The target was a DUF6673 domain-containing protein, and the sequence used may represent only one domain of it. The binder was a nanobody (VHH) directed at a largely helical site, where a hydrophobic patch lay among polar and charged side chains, many of them acidic.

Target sequence: MRANVSGKKIDSIRVDTGVKKIEVNDEGETISLNFADQSFPARYFAMVDEFQAQQDVFRQEAEQLDREREEKKLSEYDHSRKVAAFNLKIHEFFKDRVDGLFGEGTCRKVFGDIVPSLDLYVDFINQLAPYFEKYSKERQKKLMQKYNPKRKGNV

Starting binder: QWQLVESGGGLVQAGGSLRLSCTASGFKLDLLDVGWYRQTAGNEREWVAFISSRGKTDYADSVEGRFTISRDNAKNTVYLQMNSLKPEDTAVYYCAASFIGTRYYIGPDYWGQGTPVTVSS

The predicted pose of the binder on its target:
């Protein structure tokens, strides 16, 4: 008996990377939640922490602009110029962090070719939080299904 | 879709207490500053209290020491505990949320519909 023991076909192993794509505009363009990148959750939480810390700085600047308007130390035109520069400063801060986390061009996909108001950035970030929660729950559910050799036990 | 909903208003005797709630649906308050405002008939809306996203508080002089603002981000809710109520506290109370909440403005960007409070003498 000289049967060769055929090696098994090379089995393939695929790690579920957990990358989730989310549509962000009417043209169907997406951003990715890259849960396979272990740095991704840490970078997201650091970004949120930085937003909160910078919020205090921005609040102080906004309070100063309010005082200058109330005390009439600037013309209406000069006050409007300061407000516009302040809004651009906030935009650049958010844009840099959002594009850094999700990739260049993300803010263009989400907001278009505009400098969005700060409430739109906060709106975007607030809409992201449930996706992190939902996606993590779905991955955890999939892991629990993998450890149960019976896919389901009921009819 | 995006809503702030106030609750807890009603009729109360002078010297009494009420607890107002402001709950967001469709968005999270975690990064937002929240303020309470009140309005009586024929008058402009008056700022009452403020809580930052990090929990720092501030109060109008007329309510300081009697009102306490707090937040519970797990419930997506901000509270206004109103103690030692006076007839002049009678108003419709509104909550509002913004990334930057100041007494005079650059937000708030989201407003509730209001909850009436009546303090009888």

Residues were numbered sequentially along each chain, without an antibody numbering scheme. At the start, the binder's CDR3 placed F99 against target F58, F94, L118 and V122 and extended to target D66 and E70. CDR1 and CDR2 met target Q52, Q55, D56 and R59, and CDR1 also reached target N126. Each variant was compared with the best design up to that round, called the parent. All structures and binding effects were computed, and none was tested experimentally.

## Round 1: F99->W

Carrying F99->W, the binder was predicted to attach more firmly. Tryptophan kept this CDR3 position's hydrophobic contacts and backbone hydrogen bond to target Q55, while also reaching target F51 and I90. The larger ring probably filled the patch more completely. Elsewhere, binder R54 gained a hydrogen bond to the backbone of target Q52, and binder Y110 met target D119. The variant became the parent.

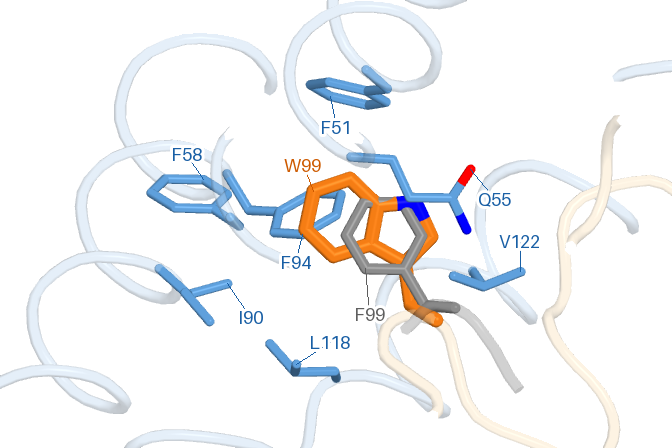
F99->W is shown with target F51, Q55, F58, I90 and F94, with the old side chain gray, the new one orange and target residues blue. Each close-up shows one of several predicted models, with close polar atoms joined by dashes; only those that persist from model to model count as bonds in the text.

## Round 2: P108->G

Binding was evaluated for P108->G, which was predicted to help. In CDR3, proline had only grazed target S117 and D119, and glycine made just marginal contact with D119, so the contacts did not explain the gain. Glycine may have allowed a backbone shape that the rigid proline ring excluded. The edit was kept.

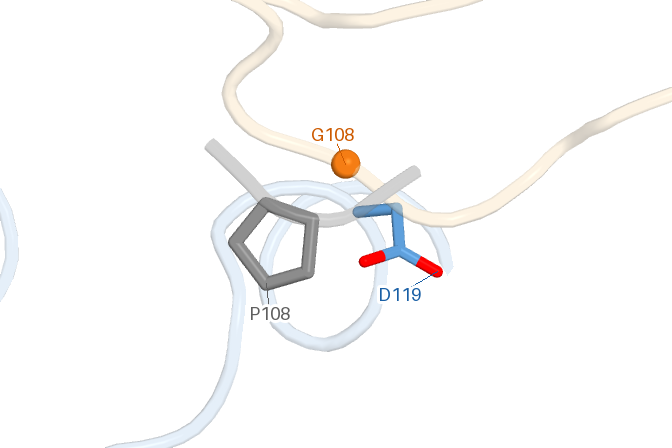
P108->G is shown near target D119, with the old binder overlaid on the new pose.

## Round 3: L31->V + D33->E

Owing to L31->V + D33->E, the modeled complex weakened. In CDR1, V31 kept the backbone hydrogen bond to target Q55 but lost leucine's contact with target Q52. The longer E33 retained the salt bridge to target R59 and touched Q55, but approached the similarly charged target D56. Among other losses, binder R54 gave up its salt bridge to D56. Reduced packing and charge repulsion were both plausible causes and could not be separated. The parent was retained.

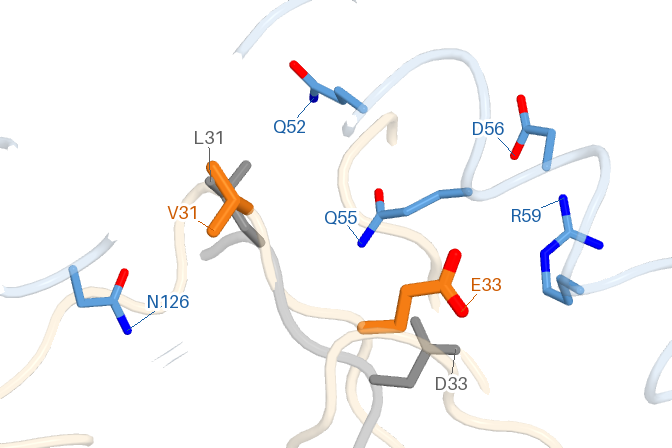
L31->V + D33->E is shown with target Q52, Q55, D56 and R59.

## Round 4: Y105->K

With Y105->K, the modeled complex seemed more loosely bound. The CDR3 tyrosine had rested against target A62, V83, F86 and N87 and hydrogen-bonded to N87, whereas lysine found no lasting partner. Binder W99 also lost target I90, and binder R103 lost its bonds to target D66 and E70. The ring probably both covered nonpolar surface and steadied the loop. The edit was dropped.

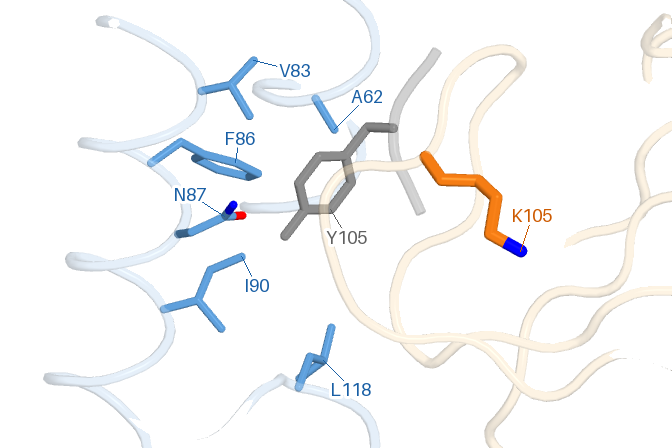
Y105->K is shown with target A62, V83, F86 and N87.

## Round 5: L31->D

Given L31->D, the binder was expected to bind far worse. The CDR1 leucine had lain against target Q52, its backbone hydrogen-bonded to target Q55. The variant could not be placed reliably on the target, leaving its contacts unknown. One possible cause was the cost of partly burying a carboxylate against an already acidic surface. The parent was unchanged.

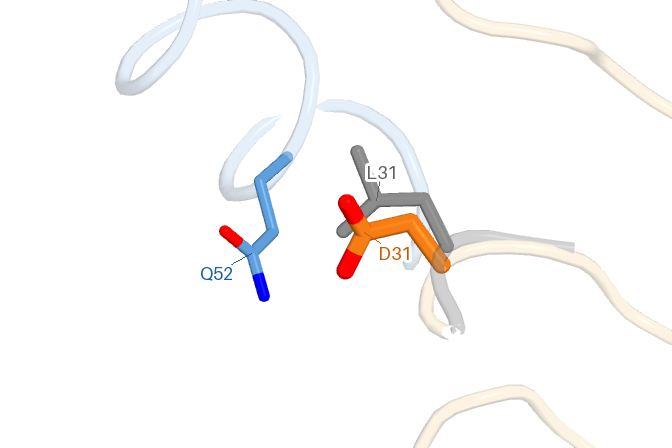
L31->D is shown near target Q52, with the variant overlaid on the parent's pose.

## Round 6: I100->V + D109->A

Incorporating I100->V + D109->A boosted predicted affinity. In CDR3, the smaller V100 still met target F58 and R59 but no longer Q55. A109 lost a backbone hydrogen bond to target D119, although the edit also removed a negative charge near that aspartate. In CDR2, binder S52 gained contact with target R59, and binder S53 hydrogen-bonded to it. Relieved repulsion or a closer fit around R59 may have helped, but neither edit was tested alone. Both were carried forward.

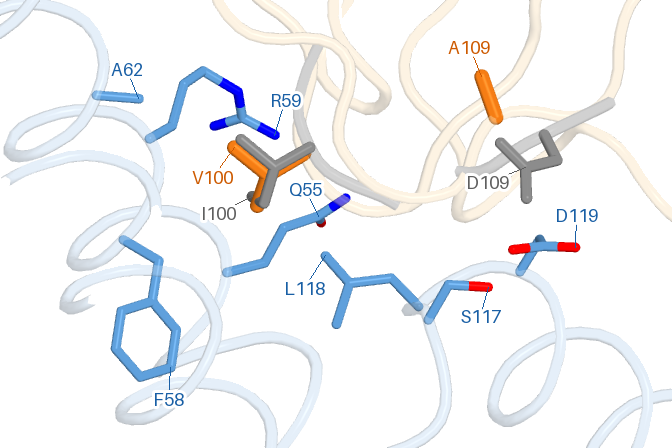
I100->V + D109->A is shown with target Q55, F58, R59 and D119.

## Round 7: F27->L

Carrying F27->L, the binder was predicted to hold the target more firmly. In the parent, this CDR1 phenylalanine had only brushed target N126. Leucine settled against that residue, and the backbone of binder G26 gained a hydrogen bond to it. The smaller side chain probably let the loop sit closer. This variant became the parent.

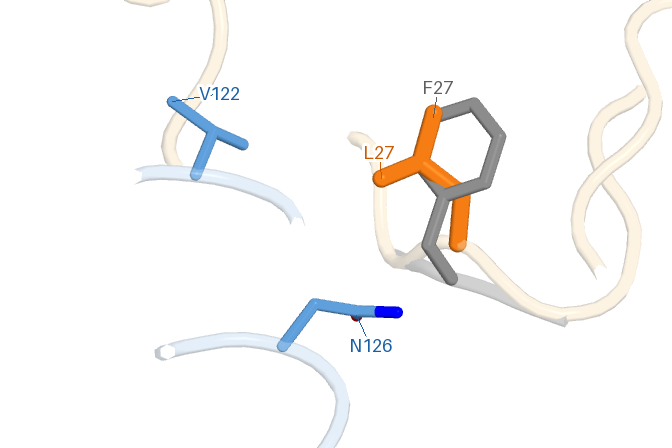
F27->L is shown with target V122 and N126.

## Round 8: W99->K

Binding was evaluated for W99->K, which severely hurt it in the prediction. Tryptophan had contacted target F51, Q54, Q55, F58, I90, F93, F94, L118 and V122, while the lysine variant yielded no dependable binding arrangement. A slender, charged side chain was presumably a poor substitute for a broad ring in these mostly hydrophobic surroundings. The edit was rejected.

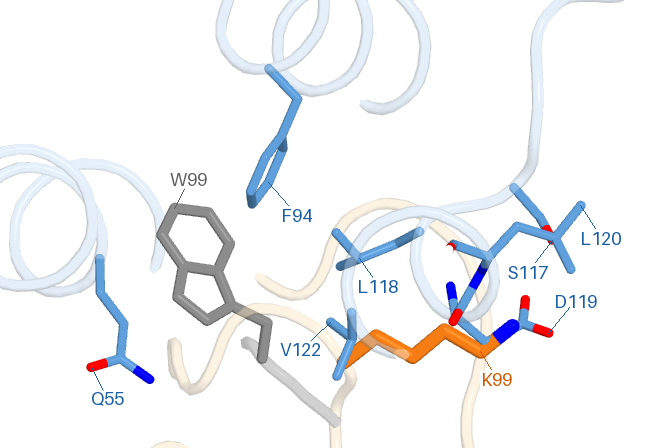
W99->K is shown with target Q55, F94, L118 and V122, with the variant overlaid on the parent's pose.

## Round 9: R103->Y

Owing to R103->Y, the modeled complex weakened greatly. The CDR3 arginine had formed a salt bridge with target E70 and a backbone hydrogen bond to target D66. Tyrosine lay against both and hydrogen-bonded to E70, but preserved neither original bond. This suggested that neutral contacts could not replace a positive charge beside these acids. The parent was retained.

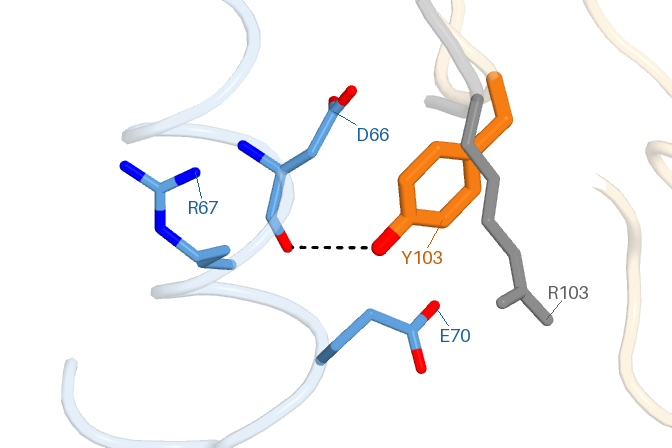
R103->Y is shown with target D66, R67 and E70.

## Round 10: W99->L

With W99->L, the computed complex seemed more loosely bound. Leucine kept the backbone hydrogen bond to target Q55 and touched target F51, I90, H91 and F94, but lost contacts including F58, F93, L118 and V122. Binder Y110 also lost target V122 and D123, though some contacts formed elsewhere. Together with the phenylalanine and lysine variants, this suggested that position 99 needed size as well as hydrophobicity. Tryptophan stayed.

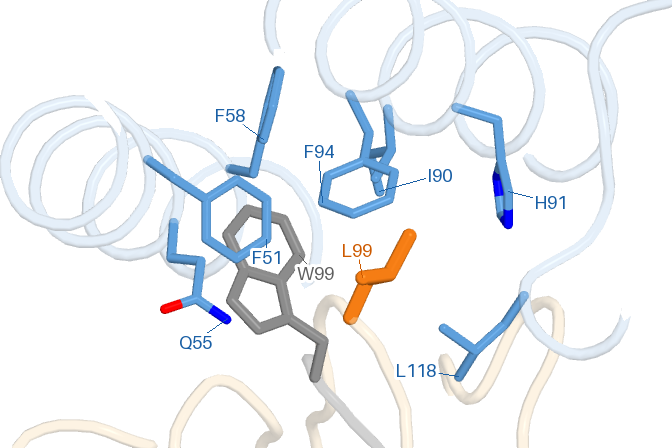
W99->L is shown with target F51, F58, I90, H91 and F94.

## Round 11: K28->H

Given K28->H, the binder was expected to bind about as well as the parent. The CDR1 lysine had hydrogen-bonded to target N126 through its backbone, whereas histidine only skimmed that residue. The bond appeared dispensable, perhaps because binder G26 and L27 also engaged N126. The edit was not adopted.

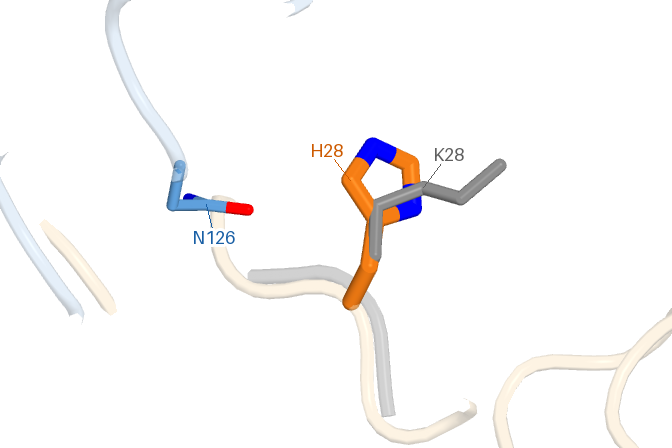
K28->H is shown beside target N126.

## Round 12: G108->N

Incorporating G108->N reduced predicted affinity. By this round, the parent's glycine shared a backbone-to-backbone hydrogen bond with target D119. Asparagine lost that bond and leaned on target S117 instead. Adding a side chain probably disturbed the close approach of the backbones. Glycine was retained.

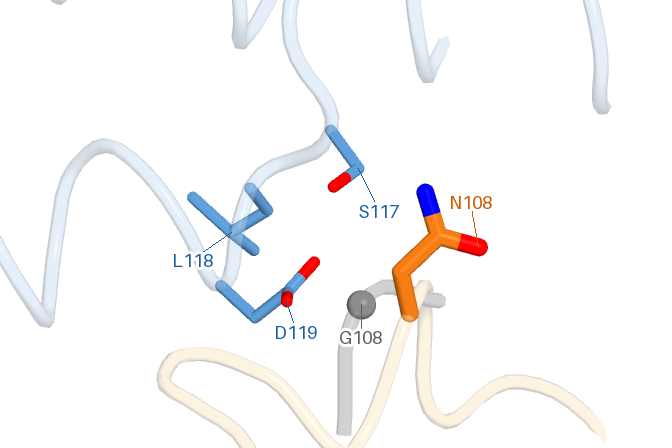
G108->N is shown with target S117, L118 and D119.

## Round 13: G108->P

Carrying G108->P, a return to the starting residue, the binder was predicted to attach far less firmly. Proline touched target S117, L118 and D119 but lost the backbone bond to D119, and binder G26 lost its bond to target N126. Proline restricts backbone shape and lacks an amide hydrogen, either of which may have outweighed the added contact. The parent was unchanged.

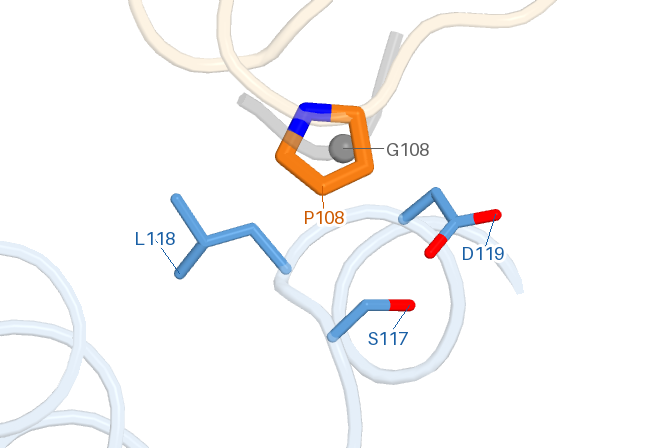
G108->P is shown with target S117, L118 and D119.

## Round 14: K56->H

Binding was evaluated for K56->H, which was predicted neither to help nor to hurt appreciably. The CDR2 lysine had formed a salt bridge with target E63, while histidine made no persistent contact. That bridge apparently contributed little, as is common when water competes for charged groups. Lysine stayed.

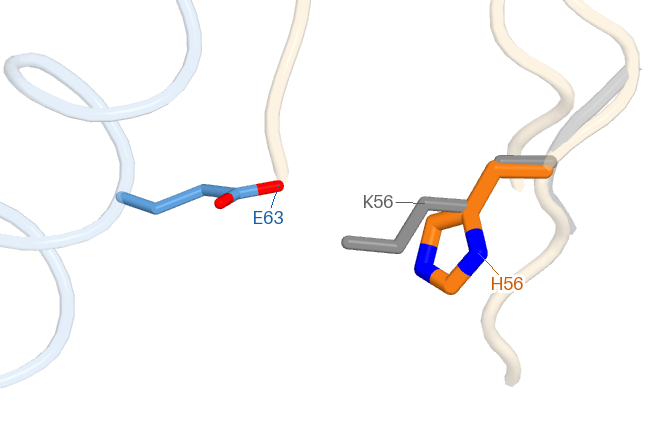
K56->H is shown beside target E63.

## Round 15: T102->S

After T102->S, the modeled complex remained about as stable as before. In CDR3, serine kept the contact with target A62 and the hydrogen bond to target D66, losing the contact with target E63. The shared hydroxyl probably mattered more than threonine's methyl group. The parent was retained.

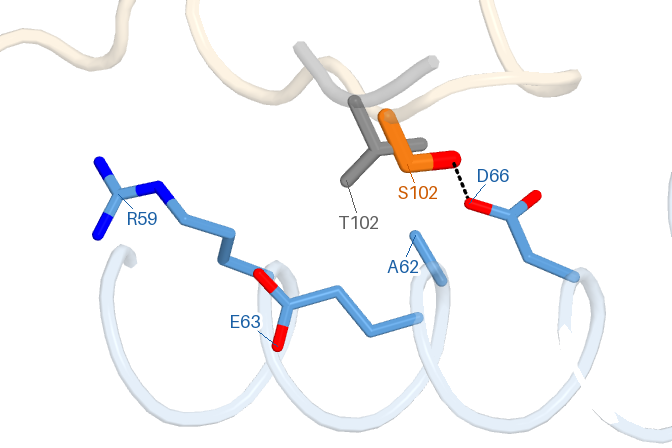
T102->S is shown with target A62, E63 and D66.

## The best design and the target's preferences

The best design carried F27->L + F99->W + I100->V + P108->G + D109->A. It was predicted to bind far better than the starting binder, and its interface was modeled with confidence.

Final binder: QWQLVESGGGLVQAGGSLRLSCTASGLKLDLLDVGWYRQTAGNEREWVAFISSRGKTDYADSVEGRFTISRDNAKNTVYLQMNSLKPEDTAVYYCAASWVGTRYYIGGAYWGQGTPVTVSS

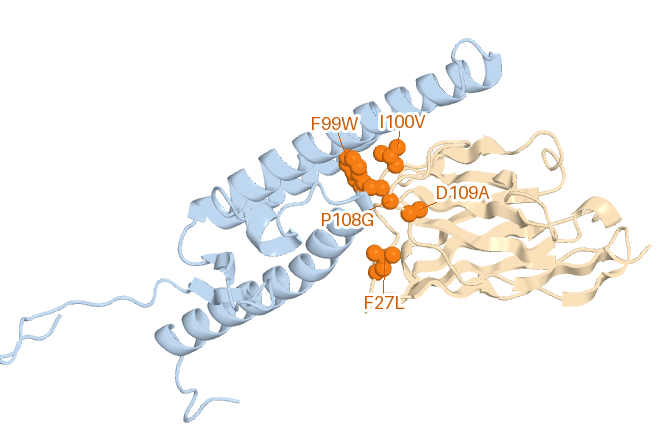
The whole final complex is shown with the target pale blue, the binder pale orange and the side chains that differ from the start as orange spheres.

The predictions favored an interface carried mainly by CDR3. Binder position 99 was best served by a large aromatic side chain, tryptophan, in the target's hydrophobic patch. Tyrosine was preferred at 105 against target V83, F86 and N87, positively charged arginine at 103 beside target E70, and glycine at 108 against the backbone of target D119. Binder V100 and A109 were favored as a pair. In CDR1, leucine was preferred at 27, against target N126, and at 31, against target Q52. Binder position 102 accepted either small hydroxyl side chain, and 28 and 56 tolerated histidine.

The predictions disfavored lysine at binder position 99 or 105, aspartate at 31, a smaller hydrophobic residue at 99, tyrosine at 103, proline or asparagine at 108, and the combination of V31 with E33.